The target is a DUF309 domain-containing protein from the Bacteroidota/Chlorobiota group, possibly just one domain of it. Its binding site is a mostly helical surface that mixes aromatic and aliphatic side chains with glutamines and charged residues. The binder is a 79-residue minibinder. All structures and binding changes described here come from computational prediction, with no laboratory measurement.

Target sequence: MIGSILIDIEEGIKLFNSSDFFAAHDYFEDLWMNAEQKDKLFFQGMVQISVASYHLTHNNLNGAQSQYIKSADKLKNYLPEYYGVNLEKLLNDADKIKRNIANHLVDYRNQIDAGLILKIDFNKK

Starting binder sequence: MLTTEERIEKEVDKLIKEIKEYGLEFGLTMLMDFLDDYNLSKEEKILAIKIFMEKVKDEPEKFKKVLEWAEKELKRLEQ

Predicted complex (target, then binder):
Amino acid sequence: MIGSILIDIEEGIKLFNSSDFFAAHDYFEDLWMNAEQKDKLFFQGMVQISVASYHLTHNNLNGAQSQYIKSADKLKNYLPEYYGVNLEKLLNDADKIKRNIANHLVDYRNQIDAGLILKIDFNKK
Amino acid sequence: MLTTEERIEKEVDKLIKEIKEYGLEFGLTMLMDFLDDYNLSKEEKILAIKIFMEKVKDEPEKFKKVLEWAEKELKRLEQ
């Protein structure tokens, strides 16, 4: 557990939850670059969901949807919870925004609901 | 019929075009996704990284973070 004690994801969570998605992606990317093999998919998924949320809030809906799909594929391997992150809730919430995007792309009158912008439920242990 | 190198080179060309189109700030994420998503063998990853570095070598400030990671990963894969 010494390696996992040295990993501090809390700052990345704070950046994400303040909707500073560019800074969140950058923080998780640094963790990803230095991650041990067991954690590589987790941090890759955290980078991808941050990038997706950045694209969502910068009017790139196709990029957002692509990255939400990729992040779910990585993070599902760590369900239901990893490093204090409630991944079950996060992926369920991401599914809601993925569906909202898909509906909007079919008919733009289906507005993107800003209330679906993701937040991470984190329980520091 | 394309050789392995020609096939990988085509995919790296597409990757570089996409990085420039979506924004250089996401280049590292996109390279790492490419290496993981294409089911590349260890040898194919080595080849892809070498081709990528060669194709962007004339723009080192634009690709600084990506190139730094790529050099480390190449050494790791080749040991």

Each variant is built on the baseline, the best design up to that point, and compared with it.

What happens when Met32, in the binder's second helix, is changed to Tyr? Predicted binding is essentially unchanged, and the baseline stays. The methionine rests against the target's Trp32. Tyrosine keeps that contact and also reaches target Gln44, while binder Trp69 joins in against the target tryptophan. An aromatic ring apparently fits here, but the extra packing brings no clear advantage.

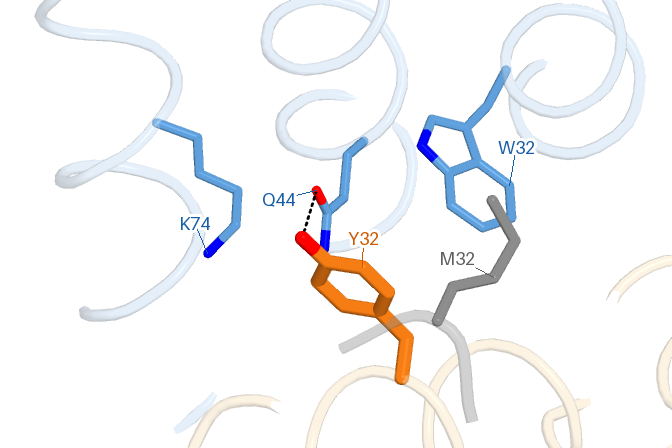
Binder Met32 to Tyr beside target Trp32, Gln44 and Lys74, with the old side chain gray, the new one orange and target residues blue. The close-ups each come from a single predicted structure, whose polar contacts are dashed; the text goes by what most predictions agree on, which may be fewer bonds.

What about Met32 to Trp, together with Lys65 to Tyr in the fourth helix? This variant scores below the baseline and is dropped. Binder Lys65 normally forms salt bridges with target Asp26, Glu29 and Asp30, which an uncharged tyrosine cannot do, and tryptophan is much bulkier than the methionine facing target Trp32. No reliable bound arrangement emerges, so neither substitution can be singled out.

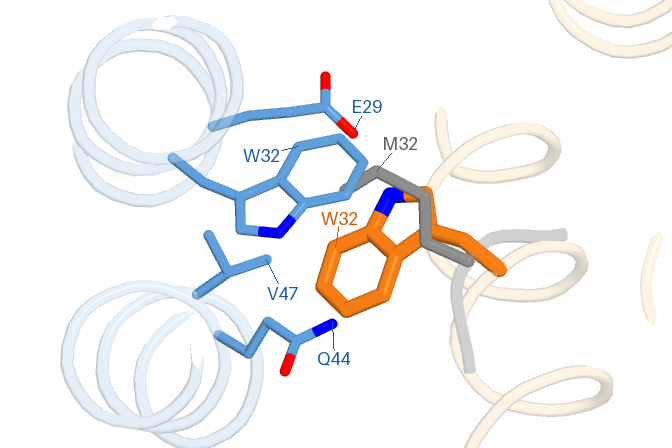
Binder Met32 to Trp, with target Glu29, Trp32, Gln44 and Val47.

How does the binder fare with Phe26 to Tyr and Leu28 to Lys? Predicted affinity falls, and neither is kept. Binder Phe26 extends from a loop to lie among target Phe22, His25, Val51 and Tyr54, while Leu28, in the second helix, leans on target Glu29 and Met33. Both substitutions bring polar groups to packing positions. That may be costly, although the variant's placement is too uncertain to tell.

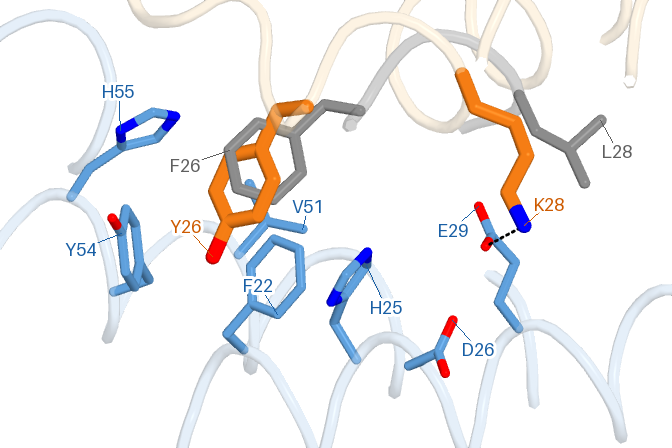
Binder Phe26 to Tyr and Leu28 to Lys, with target Phe22, His25, Asp26, Glu29, Val51, Tyr54 and His55.

What does Lys65 to Asn do by itself? It is predicted to be neutral and is not adopted. The short, uncharged asparagine gives up the lysine's salt bridges and its packing on target Met33, making no lasting contact of its own. Other contacts shift, including a new hydrogen bond from binder Glu25 to target Tyr54. The lysine's salt bridges therefore seem dispensable, however well matched the charges look.

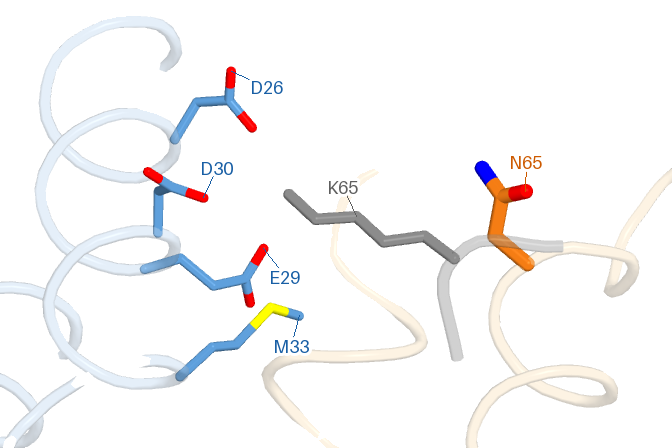
Binder Lys65 to Asn, with target Asp26, Glu29, Asp30 and Met33.

And if Phe26 to Tyr is paired with Asp36 to Ile in the second helix? Predicted binding is sharply reduced, so the baseline stands. Isoleucine cannot supply the side-chain hydrogen bond that binder Asp36 makes to target Gln44, and tyrosine again adds a hydroxyl to a ring surrounded by target residues. Either could contribute, but there is no dependable model of the complex to inspect.

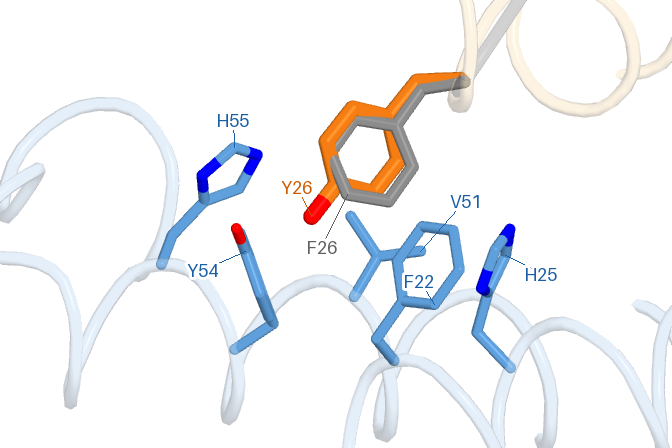
Binder Phe26 to Tyr, overlaid on the baseline's pose, with target Phe22, His25, Val51, Tyr54 and His55.

What comes of Leu28 to Trp with Met32 to Phe? The pair is predicted to diminish binding and is discarded. Two rigid rings replace the aliphatic side chains that meet target Glu29, Met33 and Trp32, and the binder no longer docks convincingly. Since tyrosine is tolerated at binder position 32, crowding at position 28 or between the rings is a plausible cause.

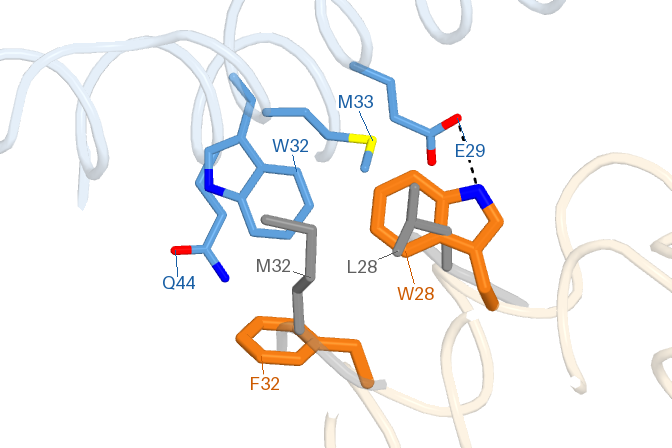
Binder Leu28 to Trp and Met32 to Phe, with target Glu29, Trp32, Met33 and Gln44.

How does the binder's loop respond to Glu25 to Pro? The variant scores level with the baseline, which is retained. Proline lies against target Phe22 just as glutamate does, though the salt bridge from binder Asp37 to target Lys70 disappears. This suggests that position 25 offers packing surface and has little need of its charge.

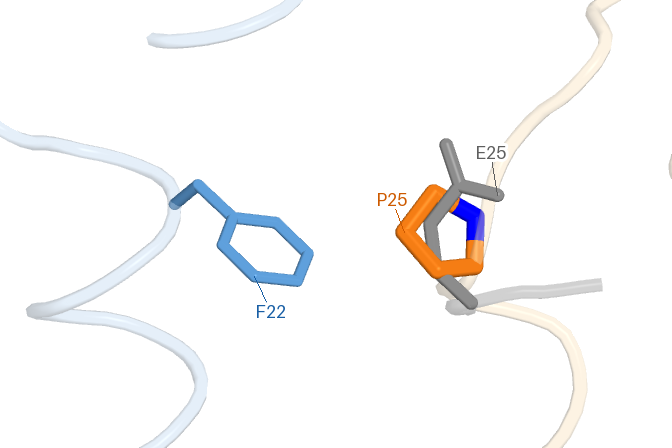
Binder Glu25 to Pro, with target Phe22.

What follows from Tyr22 to Met, in the first helix, combined with Asp36 to Thr? Predicted affinity rises, and this variant becomes the baseline. Binder Tyr22 only grazes target Asn60, whereas the flexible methionine settles against target His55 and Gly63. Threonine preserves the hydrogen bond to target Gln44 and packs against it too. Binder Trp69 gains contact with target Trp32, while binder Asp37 loses its bridge to target Lys70. Closer packing may explain the gain, but the credit belongs to the pair.

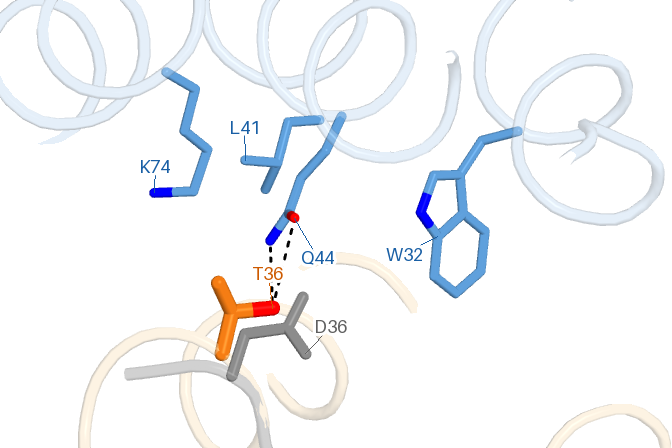
Binder Asp36 to Thr, with target Trp32, Leu41, Gln44 and Lys74.

What is the effect of Trp69 to Arg in the fourth helix? It is predicted to boost binding and is carried forward. The tryptophan touches target Trp32 and Met33, and arginine keeps only the latter contact. Meanwhile binder Met22 reaches target Gln67 and binder Met32 reaches target Met33, although binder Asp33 loses a hydrogen bond to Gln67. Removing the bulky ring may let the helices seat better. The arginine shows no salt bridge that would account for the gain.

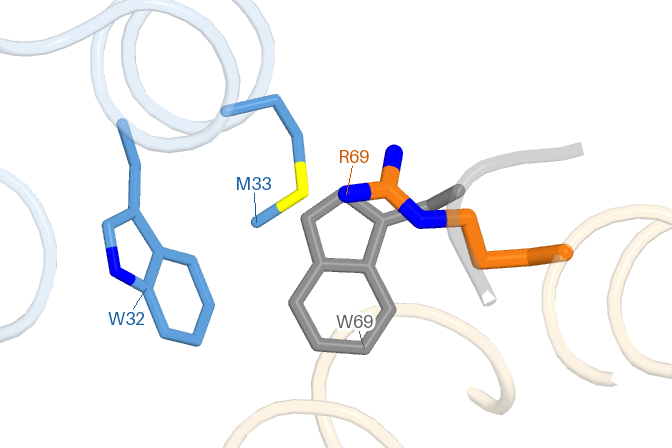
Binder Trp69 to Arg, with target Trp32 and Met33.

How does Asp33 to Thr, in the second helix, compare? Predicted binding barely moves, and aspartate stays. Binder Asp33 forms hydrogen bonds with target Gln44 and Gln48 and a salt bridge with target Lys70. Threonine retains only the bond to Gln44, so a small polar side chain appears sufficient even without a charge.

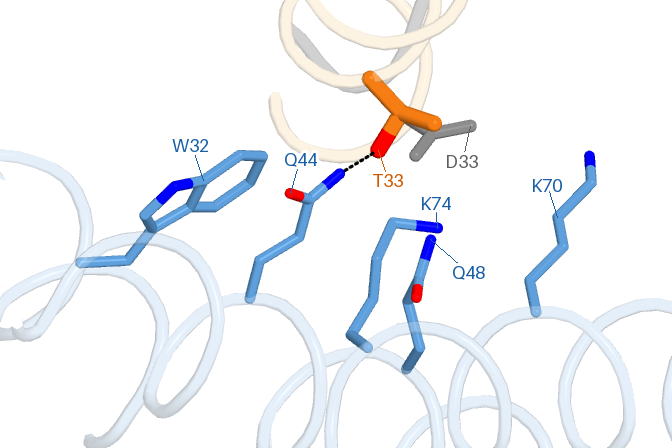
Binder Asp33 to Thr, with target Trp32, Gln44, Gln48, Lys70 and Lys74.

What happens with Leu28 to Gly and Met32 to Ser? The variant scores far below the baseline and is set aside. Glycine scarcely reaches target Glu29, where leucine packs, and serine touches target Trp32 but loses Met33. Binder Arg69 gains a salt bridge to target Glu29, while binder Asp33 loses its bond to target Gln48. Lost nonpolar surface is a likely cause, and glycine may also loosen the helix.

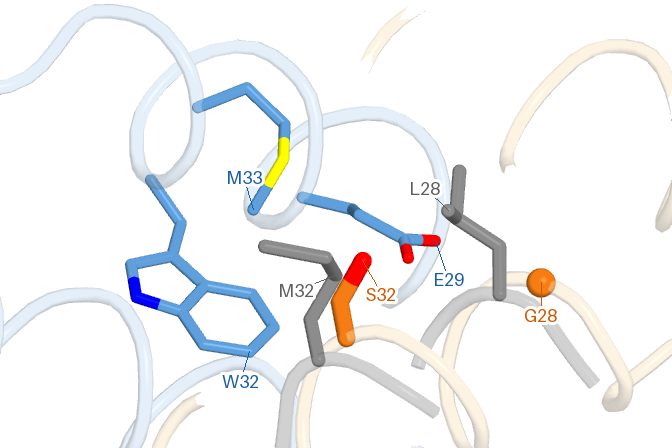
Binder Met32 to Ser and Leu28 to Gly, with target Glu29, Trp32 and Met33.

What about Glu21 to Arg, in the first helix, with Met32 to Ala? Predicted affinity falls steeply, leaving the baseline in place. Binder Glu21 only brushes target Asn60, so its charge reversal is peripheral, whereas alanine removes most of the side chain covering target Trp32 and Met33. The truncation is the likelier culprit, but the substitutions are not separated and the bound position is unresolved.

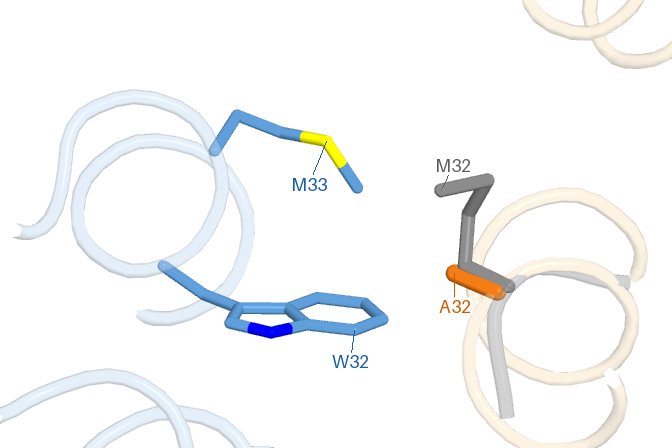
Binder Met32 to Ala, with target Trp32 and Met33.

Where does Asp33 to Leu lead? It is predicted to be strongly deleterious and is not kept. Leucine packs against target Trp32 and Gln48 but forfeits aspartate's bonds to target Gln44, Gln48 and Lys70. Binder Leu28 and Thr29 also lose contacts with target Glu29. Given that threonine is tolerated, the trouble is probably a larger, nonpolar group among glutamines that need hydrogen-bond partners.

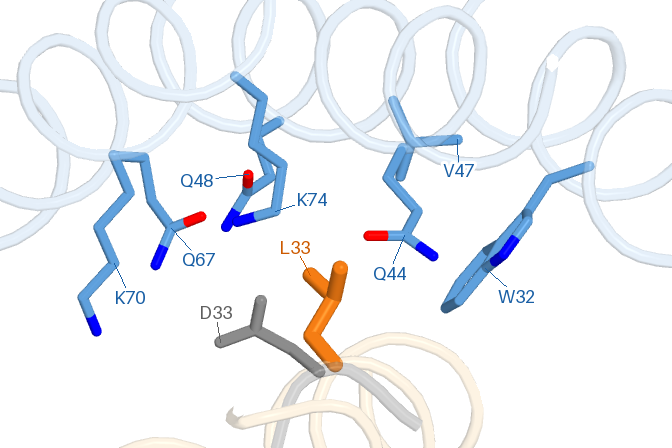
Binder Asp33 to Leu, with target Trp32, Gln44, Val47, Gln48, Gln67, Lys70 and Lys74.

What does Met32 to Ser do alone? Predicted binding is reduced, so methionine remains. Serine still touches target Trp32 and gains a backbone hydrogen bond to target Gln44. However, both this position and binder Arg69 lose contact with target Met33, and binder Asp33 loses its bond to Gln44. With tyrosine tolerated and serine not, the position seems to need substantial packing surface.

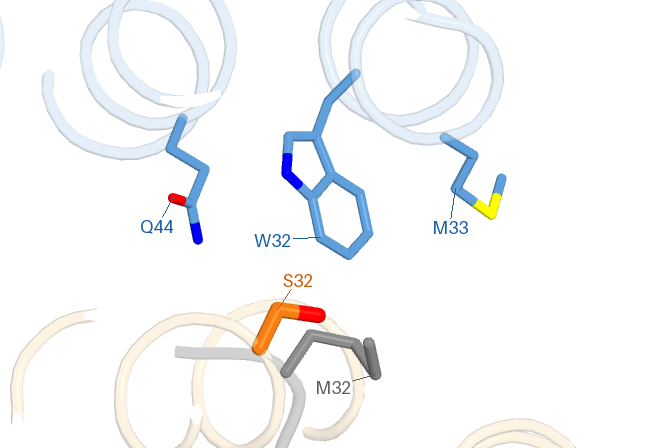
Binder Met32 to Ser, with target Trp32, Met33 and Gln44.

How do Glu25 to Lys and Leu28 to Gly fare together? They score below the baseline and are not taken forward. Lysine keeps the contact with target Phe22 and adds a hydrogen bond to target Tyr54. Glycine largely loses touch with target Glu29, and binder Thr29 gives up its backbone bond to that residue. Because position 25 also accepts proline, glycine is the more likely liability, though this pair cannot prove it.

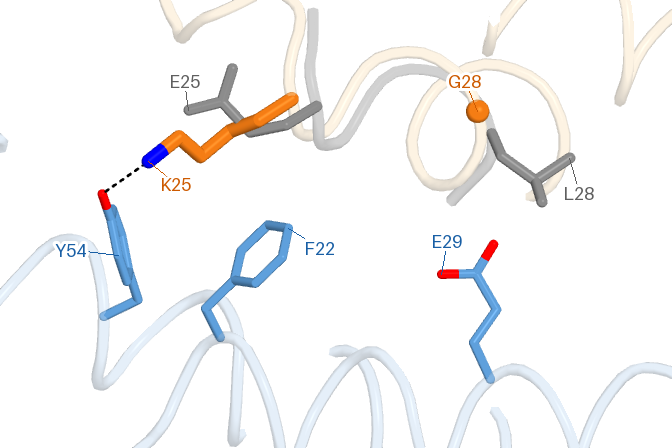
Binder Glu25 to Lys and Leu28 to Gly, with target Phe22, Glu29 and Tyr54.

What results from Leu28 to Val with Met30 to Leu, both in the second helix? Predicted binding is improved, making this the baseline. Valine makes only glancing contact with target Glu29, and position 30 hardly meets target Gln67 before or after. Binder Thr29 trades packing on target Val47 for a hydrogen bond to target His25, but that shift also occurs in lower-scoring variants. The contacts do not explain the gain, which may reflect packing within the binder.

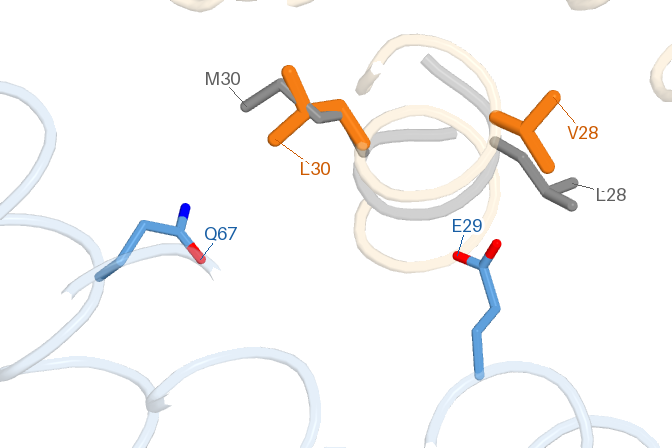
Binder Leu28 to Val and Met30 to Leu, with target Glu29 and Gln67.

And Phe26 to Tyr with Met32 to Lys? The combination is predicted to diminish binding greatly, and the baseline holds. Binder Phe26 sits among target Phe22, His25, Val51, Tyr54 and His55, where a hydroxyl may be hard to accommodate. Lysine puts a charge where methionine covers target Trp32 and Met33. Without a trustworthy docked structure, both explanations remain tentative.

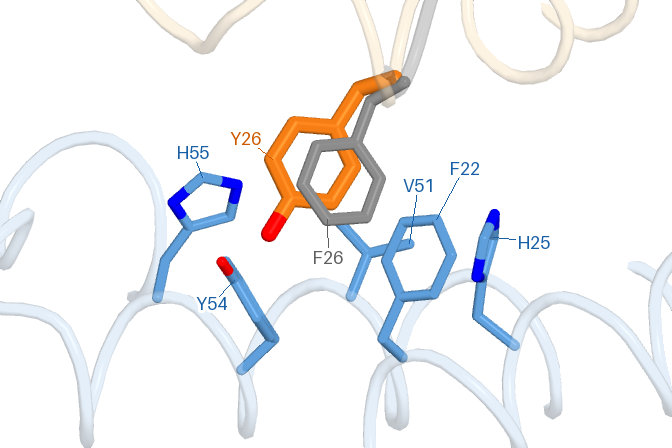
Binder Phe26 to Tyr, overlaid on the baseline's pose, with target Phe22, His25, Val51, Tyr54 and His55.

The best design overall carries Tyr22 to Met, Leu28 to Val, Met30 to Leu, Asp36 to Thr and Trp69 to Arg. It scores far above the starting binder, and its interface is predicted with confidence.

Final binder sequence: MLTTEERIEKEVDKLIKEIKEMGLEFGVTLLMDFLTDYNLSKEEKILAIKIFMEKVKDEPEKFKKVLERAEKELKRLEQ

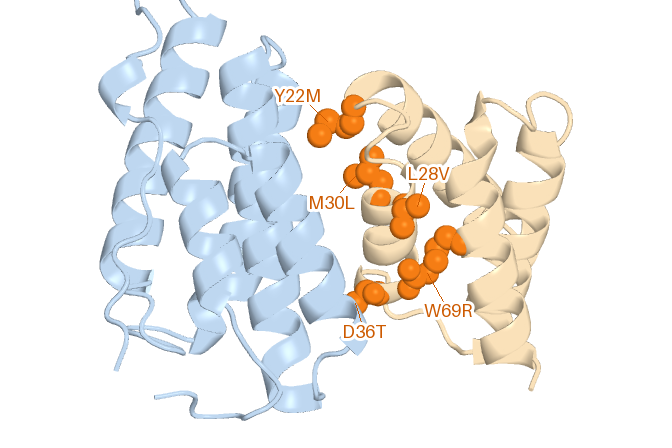
The whole final complex, with the target pale blue, the binder pale orange and side chains that differ from the start shown as orange spheres.

What does this target want from a binder? The predictions favor nonpolar packing in two areas. In one, binder Phe26 sits in the target's aromatic cluster around Phe22 and Tyr54, with binder Met22 nearby on target His55, Gly63 and Gln67. Every variant with Tyr26 scores lower, though each has a second substitution. In the other, target Trp32 and Met33 call for a sizeable side chain such as methionine at binder position 32, with arginine preferred over tryptophan at position 69.

Around these, the predictions favor small polar binder residues: Thr29 facing target His25 and Glu29, Asp or Thr at position 33 facing target Gln44, and Thr36, which ends up against target Trp32. A modest aliphatic residue suits binder position 28, where glycine, lysine and tryptophan appear only in lower-scoring pairs. Binder Glu18 and Asp37 form salt bridges with target Lys70 and Lys74, respectively, but several other salt bridges can be lost at little predicted cost. The clearest things to avoid are shrinking position 32 to serine and placing a nonpolar residue such as leucine at position 33.